# Sequence variants of a nanobody against Rpo7

The target is archaeal DNA-directed RNA polymerase subunit Rpo7.

Target sequence: MYYVVKAKEKLRVPPQFFRREKNEAIKDVVKEHYARKVSKDFGYVISVLDAKAVGKGLVAPGDPNIYYDAEYSLLTFNLEINEVVLGVVRETIDFGAFVNIGPFEALLHISQISKEKFTHDKKSRVLHNRDKSKTLKKGDVIVAKISSVSMKDNVTDVKIGLTTRDVGLGKLDWLVEKKAKKGGKKK

Starting nanobody, numbered sequentially along the chain: QVQLQESGGGLVQAGGSLRLSCAASGRYFSYYNAGWFRQAPGKEREFVATVDSLDGKIVYADFVKGRFTLSRDNAKNMVYLQMNSLKPEDTAVYYCGANLPFDDLRDPSTFHYWGQGTQVTVSS

The two are predicted to dock like this:
């Protein structure tokens, strides 16, 4: 899930940032330290929301850097197995769909879409059940559960598996119509 | 969608070396496990080596252990097979293949995408 983390830290601002406005320089230093990395203190840091210097900068003898007390806010994201997330379908393939979940791209395997069998129509690029009453295509918004995570320090190496098989998951229009389609012969 | 294209095959003397390359297309190739399989005439496609996309660990077939090295560069969408100490028994068409995370790394029936293959011939 997304979090906003507020922090205070004494930051070293090297000369390469001196031509910038002070608070923009602080923001760039915080971004260089934390953005798009896994941090011991903050977890996965997506971005720096804001940053500012507090008080005057300090210069030590023989040290070309300026030191500021800084206040900053970070946007962070945590990945937890069984957590429910909102995702946007980016691409469909014969074996499922790639889904954006905030800062990450995840895989919804075709077997994990529903208890009903889904197939992929390559021509239309749509995943659908047998009677096409349920469809999944690029741009669709889904409610999914995180079923697996392979977390790594490098964001490009993080791998996430999703499921929409459980009750209450999938597209919103599936959720509204689920009982009618599921129980067409219940009586 | 992933498209795979192998290169680097050819004729080499026994004891020699070759480096195979697999160029992949597709925005999500880093999500796929990628590996090398080979097929000699009249034989089934045989596992050589695969890198697990989840943790970057590489599995090798027993017969190629120590002679071949698989590597992957996700930034370039490339997979490589460095083949050293080649034997005439290594003569085959080598295929680059890909499957999804959590799929079996050694079973060719789980690999959904394949290149056209590149011929490796090792003369005695």
């Amino acid at each position: 899930m997304y979090y906003v983390v507020k922090a205070k830290e004494k930051l070293r601002v090297p000369p390469q940032f001196f031509r910038r406005e002070k608070n923009e320089a602080i923001k760039d230093v915080v971004k260089e330290h934390y953005a798009r990395k896994v941090s011991k203190d903050f977890g996965y840091v997506i971005s720096v929301l804001d940053a500012k210097a507090v008080g005057k900068g300090l210069v030590a003898p023989g040290d070309p850097n300026i030191y500021y007390d800084a206040e900053y806010s970070l946007l962070t994201f945590n990945l937890e197995i069984n957590e429910v997330v909102l995702g946007v379908v980016r691409e469909t393939i014969d074996f499922g769909a790639f889904v954006n979940i905030g800062p990450f791209e995840a895989l919804l395997h075709i077997s994990q879409i529903s208890k009903e069998k889904f197939t992929h129509d390559k021509k239309s690029r749509v995943l659908h059940n047998r009677d096409k009453s349920k469809t999944l295509k690029k741009g669709d918004v889904i409610v999914a559960k995180i079923s697996s995570v392979s977390m790594k320090d490098n964001v490009t190496d993080v791998k996430i598996g999703l499921t929409t098989r459980d009750v209450g998951l999938g597209k919103l229009d599936w959720l509204v119509e689920k009982k009618a389609k599921k129980g067409g012969k219940k009586k | 969608q992933v498209q795979l294209q192998e290169s680097g095959g050819g004729l080499v003397q026994a004891g020699g070396s070759l480096r195979l390359s697999c160029a992949a297309s597709g925005r999500y190739f880093s999500y796929y496990n990628a590996g090398w399989f080979r097929q000699a005439p009249g034989k089934e496609r045989e596992f050589v080596a695969t890198v697990d996309s989840l943790d970057g660990k590489i599995v090798y077939a027993d017969f190629v252990k120590g002679r071949f090295t698989l590597s992957r560069d996700n930034a370039k969408n490339m997979v490589y097979l460095q083949m050293n100490s080649l034997k005439p028994e290594d003569t085959a068409v080598y295929y680059c293949g890909a499957n999804l995370p959590f799929d079996d790394l050694r079973d060719p029936s789980t690999f959904h995408y394949w290149g056209q293959g590149t011929q490796v011939t090792v003369s005695s």

All structures and binding outcomes here come from computed predictions of the complex, not from measurements.

1. Relative to the starting design, the binder swaps Ser30→Asn, Tyr32→Phe and Pro101→Phe weaken the predicted association. Beforehand, Tyr32 rests on target Phe98, Pro101 rests on target Leu107, and Ser30 only grazes the surface. The candidate cannot be placed reliably, and no single swap can be blamed.

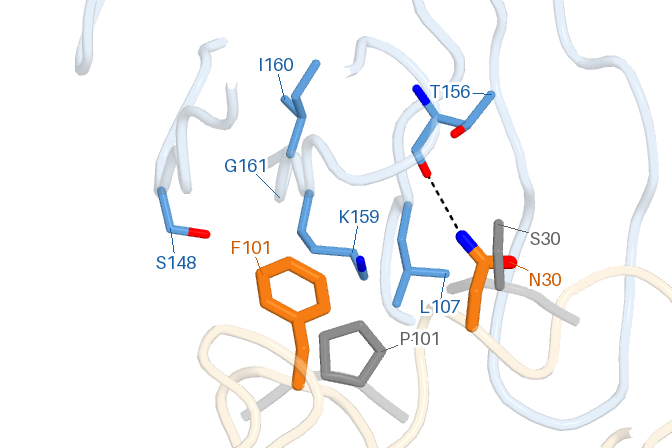
Pro101→Phe and Ser30→Asn near target Leu107, Thr156 and Lys159, with old side chains gray, new ones orange and target residues blue. Throughout, dashed lines are the polar contacts of just the one model drawn; some don't hold up in repeat predictions, and the text doesn't count them.

2. For Ser30→Tyr with Asp55→Trp, the model expects binding to hold about level. Tyr30 lies against target Thr156 and Lys159, which serine only brushed, while binder position 55 stays peripheral. The added contact brings no evident benefit, so the starting design remains the parent sequence.

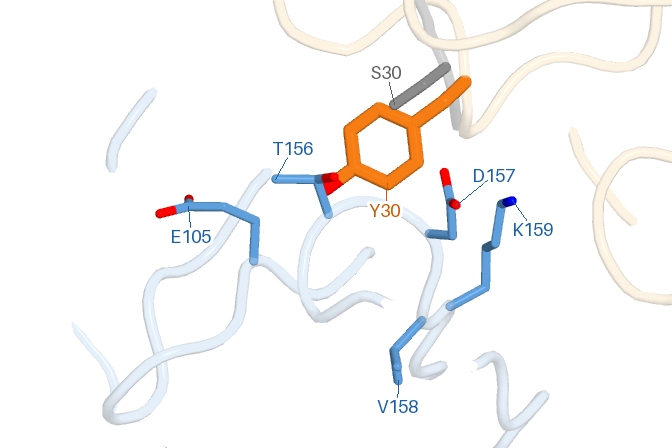
Ser30→Tyr beside target Thr156 and Lys159.

3. Tyr28→Gln is predicted to make the nanobody bind worse. The tyrosine lies against target Glu91, Phe98 and Glu105 and hydrogen-bonds to Glu105. Glutamine may cover this patch less well, though the candidate has no dependable structure to confirm it.

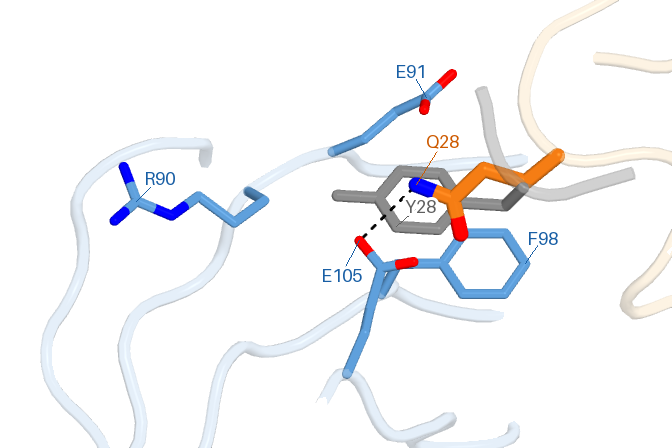
Tyr28→Gln beside target Glu91, Phe98 and Glu105.

4. After Tyr31→Thr, Leu100→Asn and Tyr113→His, the modelled interface is far less stable. In the parent sequence, Tyr31 is deeply engaged, Leu100 covers the target's hydrophobic Ile93, Phe95 and Leu107, and Tyr113 is marginal. Lost nonpolar contact is a plausible cause, but no clear binding mode emerges and the effects cannot be separated.

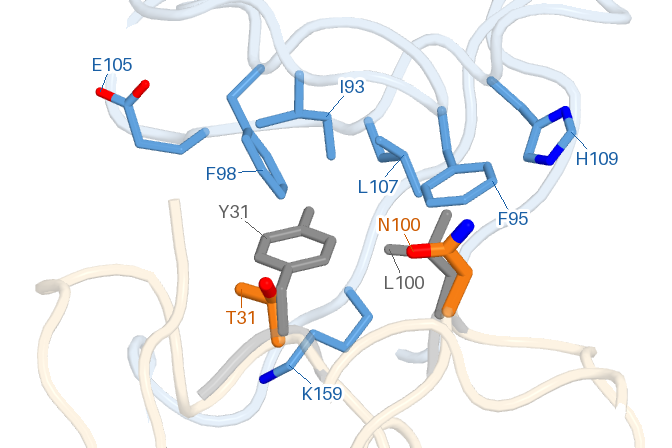
Tyr31→Thr and Leu100→Asn, laid onto the parent's pose, near target Ile93, Phe95, Phe98 and Leu107.

5. After Tyr31→Asn alone, the binder is expected to show a large loss in affinity. Tyr31, in CDR1, nestles among target Phe98, Glu105, Ala106, Leu107 and Lys159, hydrogen-bonding to the backbone of Glu105 and Ile160. The candidate's placement is uncertain, but asparagine probably lacks the size and reach to do either job.

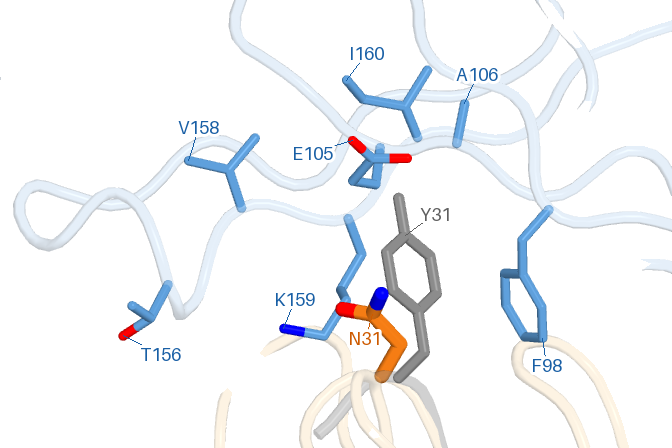
Tyr31→Asn, laid onto the parent's pose, among target Phe98, Glu105, Lys159 and Ile160.

6. Relative to the parent sequence, Leu54→Ile with Leu100→Lys strengthens the predicted association. The contacts do not explain why. Ile54 loses a backbone hydrogen bond to target Ser150, and Lys100 keeps only target Phe95 of leucine's partners. Binder Tyr32 and Pro101 also settle on Phe95, but Gln1 and Tyr31 lose contacts, and Arg27 approaches the like-charged target Arg90. Both swaps carry forward.

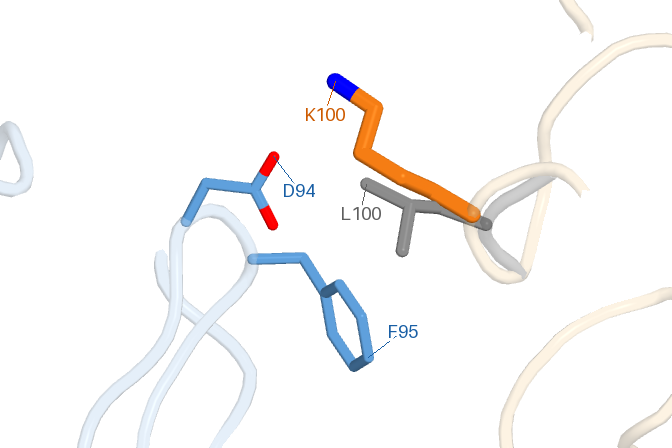
Leu100→Lys beside target Asp94 and Phe95, with the old binder laid onto the new pose.

7. For Tyr28→Arg, Lys57→Thr and Phe102→Leu, the model expects binding to rise. Arg28 still meets target Phe98 and forms salt bridges with Glu91 and Glu105. Position 57 makes no lasting contact, and Leu102 touches target His109 as phenylalanine did. Binder Pro101 gains a backbone hydrogen bond to His109, while Arg27 leaves target Arg90 and loses a salt bridge to Glu105. Charge pairing at position 28 is a likely contributor, though it is not isolated here. All three swaps join the parent sequence.

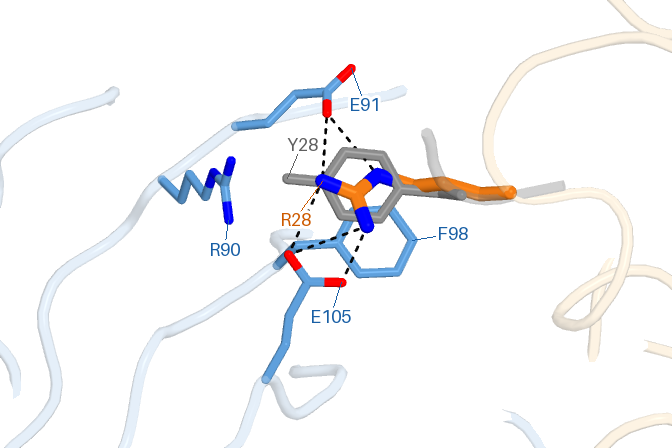
Tyr28→Arg near target Arg90, Glu91, Phe98 and Glu105.

8. Pro101→Leu makes the nanobody bind far worse in the prediction, with no trustworthy placement. The proline sits against target Phe95 and His109, its backbone hydrogen-bonded to the latter. Its rigid ring may hold CDR3 in the shape these contacts require.

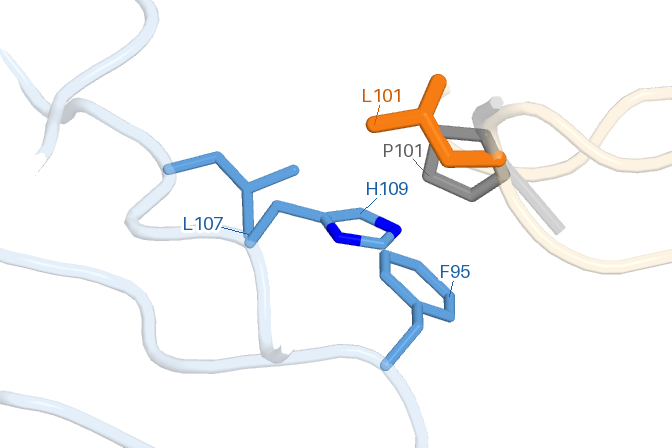
Pro101→Leu beside target Phe95, Leu107 and His109.

9. The interface after Arg28→Leu is predicted to be much less stable. No convincing complex emerges, but leucine cannot replace the salt bridges to target Glu91 and Glu105. Hydrophobic contact with neighbouring Phe98 seems insufficient at this acidic patch.

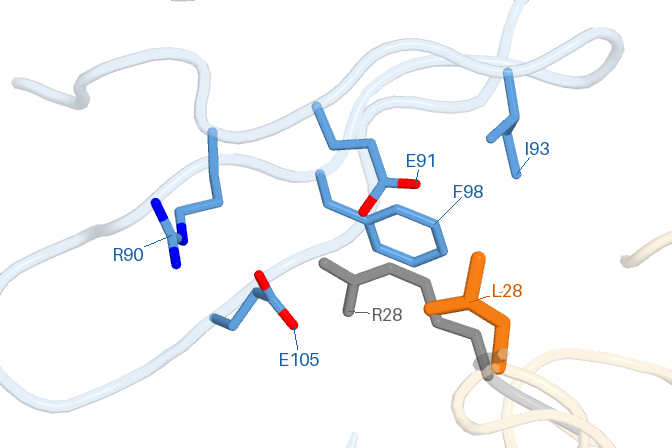
Arg28→Leu near target Glu91, Phe98 and Glu105.

10. After Arg28→Phe, Tyr31→Leu and Tyr32→Trp, computed affinity drops far below that of the parent sequence. The swaps remove Arg28's charge and Tyr31's ring, and enlarge the side chain resting on target Phe95. With the binding geometry unresolved, any of them could contribute.

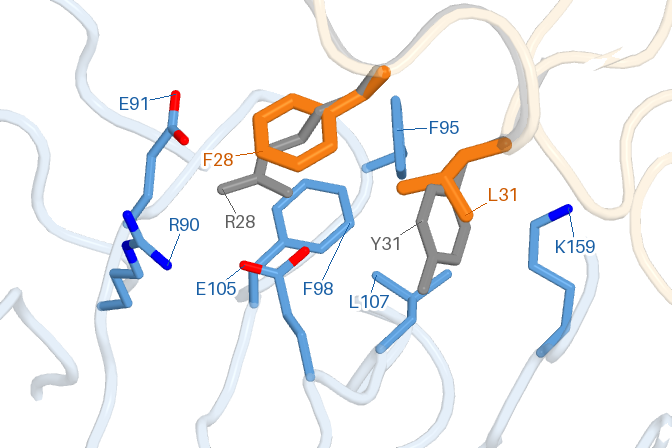
Tyr31→Leu and Arg28→Phe, laid onto the parent's pose, near target Glu91, Phe98, Glu105 and Leu107.

11. Relative to the parent sequence, Arg28→Tyr, Ser30→Tyr and Tyr31→His greatly weaken the modelled association and leave the pose in doubt. Ser30's backbone had hydrogen-bonded to target Lys159. Since Tyr30 was tolerated in candidate 2, suspicion falls more on the missing salt bridges at position 28 and the smaller ring at 31.

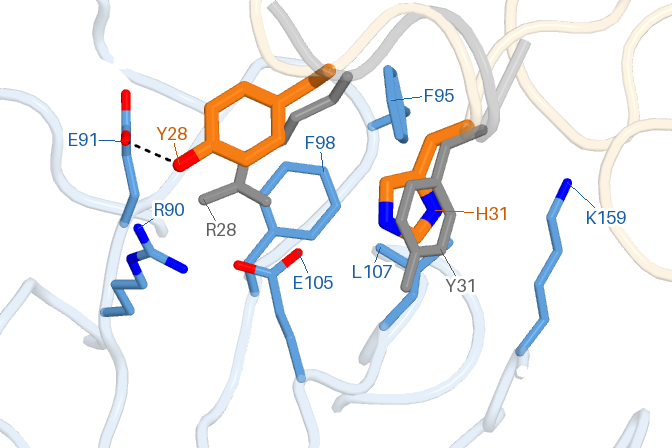
Tyr31→His and Arg28→Tyr near target Glu91, Phe98, Glu105 and Lys159.

12. For Pro101→Trp, the model expects binding to fall sharply and finds no reliable arrangement. Like leucine, tryptophan adds bulk beside target Phe95 and His109 while freeing the binder's backbone, so either crowding or a change in loop shape could be responsible.

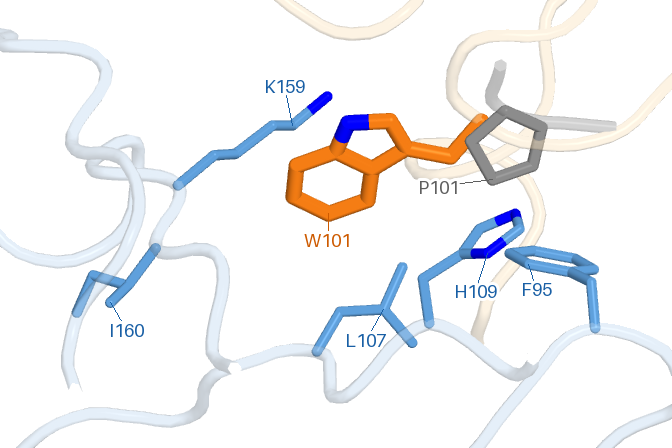
Pro101→Trp beside target Phe95, Leu107 and His109.

13. Ser53→Trp is predicted to make the nanobody bind better. This CDR2 serine scarcely reaches target Lys159, whereas the broad indole lies against both Leu107 and Lys159, probably burying their nonpolar carbons. Binder Tyr31 gives up Lys159 but gains packing and a hydrogen bond with target Glu105, and Arg28 fits more closely against target Glu91. The swap is kept.

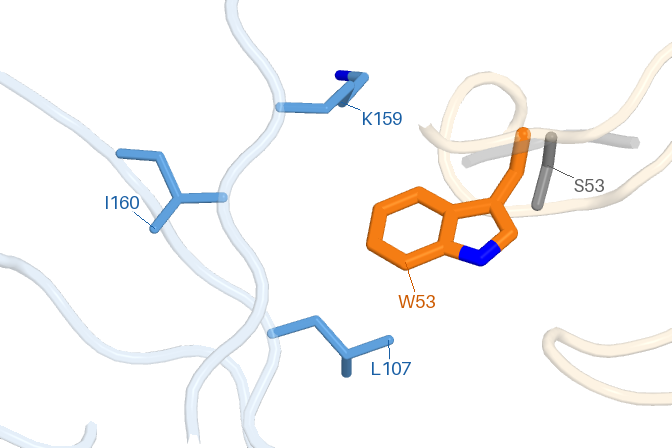
Ser53→Trp beside target Leu107, Lys159 and Ile160.

14. After Trp53→Leu, the computed interface is far less stable. Leucine makes no sustained contact, and binder Tyr31 returns to target Lys159, surrendering its gains at Glu105. Binder Arg72 also nears the like-charged target Lys152. Position 53 appears to need reach as well as hydrophobicity.

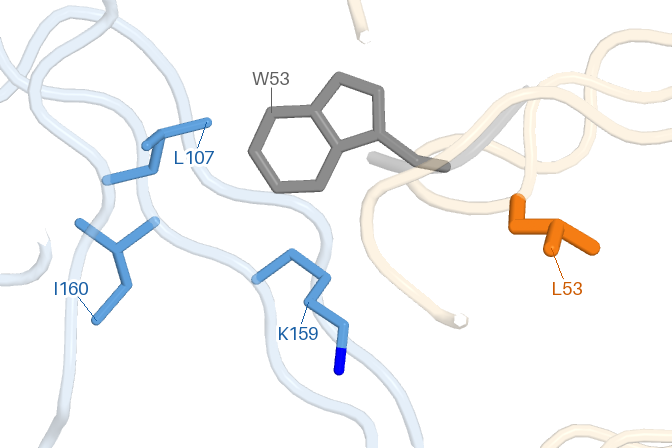
Trp53→Leu beside target Leu107, Lys159 and Ile160.

15. After Tyr31→Val and Lys100→Asn, the binder shows a predicted loss in affinity. Val31 touches target Phe95 and Phe98 but lacks tyrosine's contact with Leu107 and its hydrogen bonds to Glu105. Asn100 stays on Phe95 without the salt bridge that Lys100 now makes to target Asp94. Either loss may matter, and neither swap is kept.

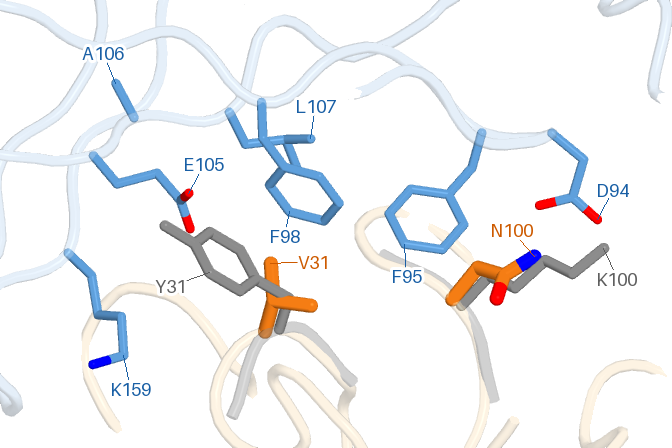
Tyr31→Val and Lys100→Asn near target Asp94, Phe95, Phe98 and Glu105.

The best design overall is candidate 13, carrying Tyr28→Arg, Ser53→Trp, Leu54→Ile, Lys57→Thr, Leu100→Lys and Phe102→Leu. Its predicted binding is far better than the starting design's, and its interface is modelled with moderate confidence.

Final sequence: QVQLQESGGGLVQAGGSLRLSCAASGRRFSYYNAGWFRQAPGKEREFVATVDWIDGTIVYADFVKGRFTLSRDNAKNMVYLQMNSLKPEDTAVYYCGANKPLDDLRDPSTFHYWGQGTQVTVSS

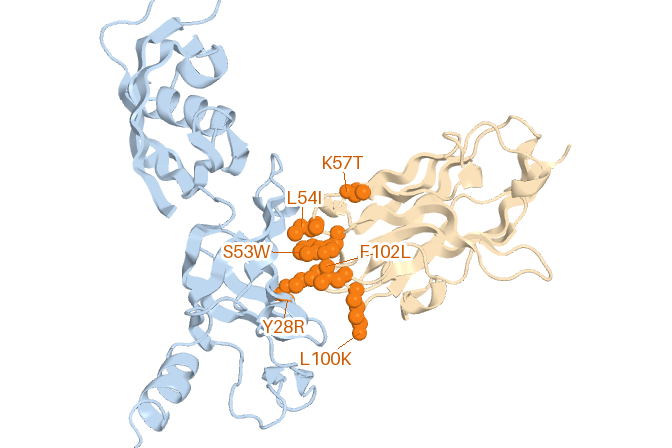
The whole final complex, with the target pale blue, the binder pale orange and side chains that differ from the start as orange spheres.

Against Rpo7, the predictions favor a binder that covers target Phe95, Phe98 and Leu107 while pairing with the acidic residues around them. In CDR1, that means arginine at 28 to bridge target Glu91 and Glu105, and tyrosine at 31 for ring packing and hydrogen bonds. In CDR2, they favor tryptophan at 53, large enough to reach target Leu107 and Lys159. In CDR3, they favor proline at 101 beside target Phe95 and His109. Lysine at 100 suits target Asp94, although it is never tested alone.

The predictions argue against removing the charge at 28, shrinking the aromatic side chains at 31 or 53, and replacing Pro101 with something bulkier. Extra bulk at 30 and 55, tried together, brings no predicted advantage.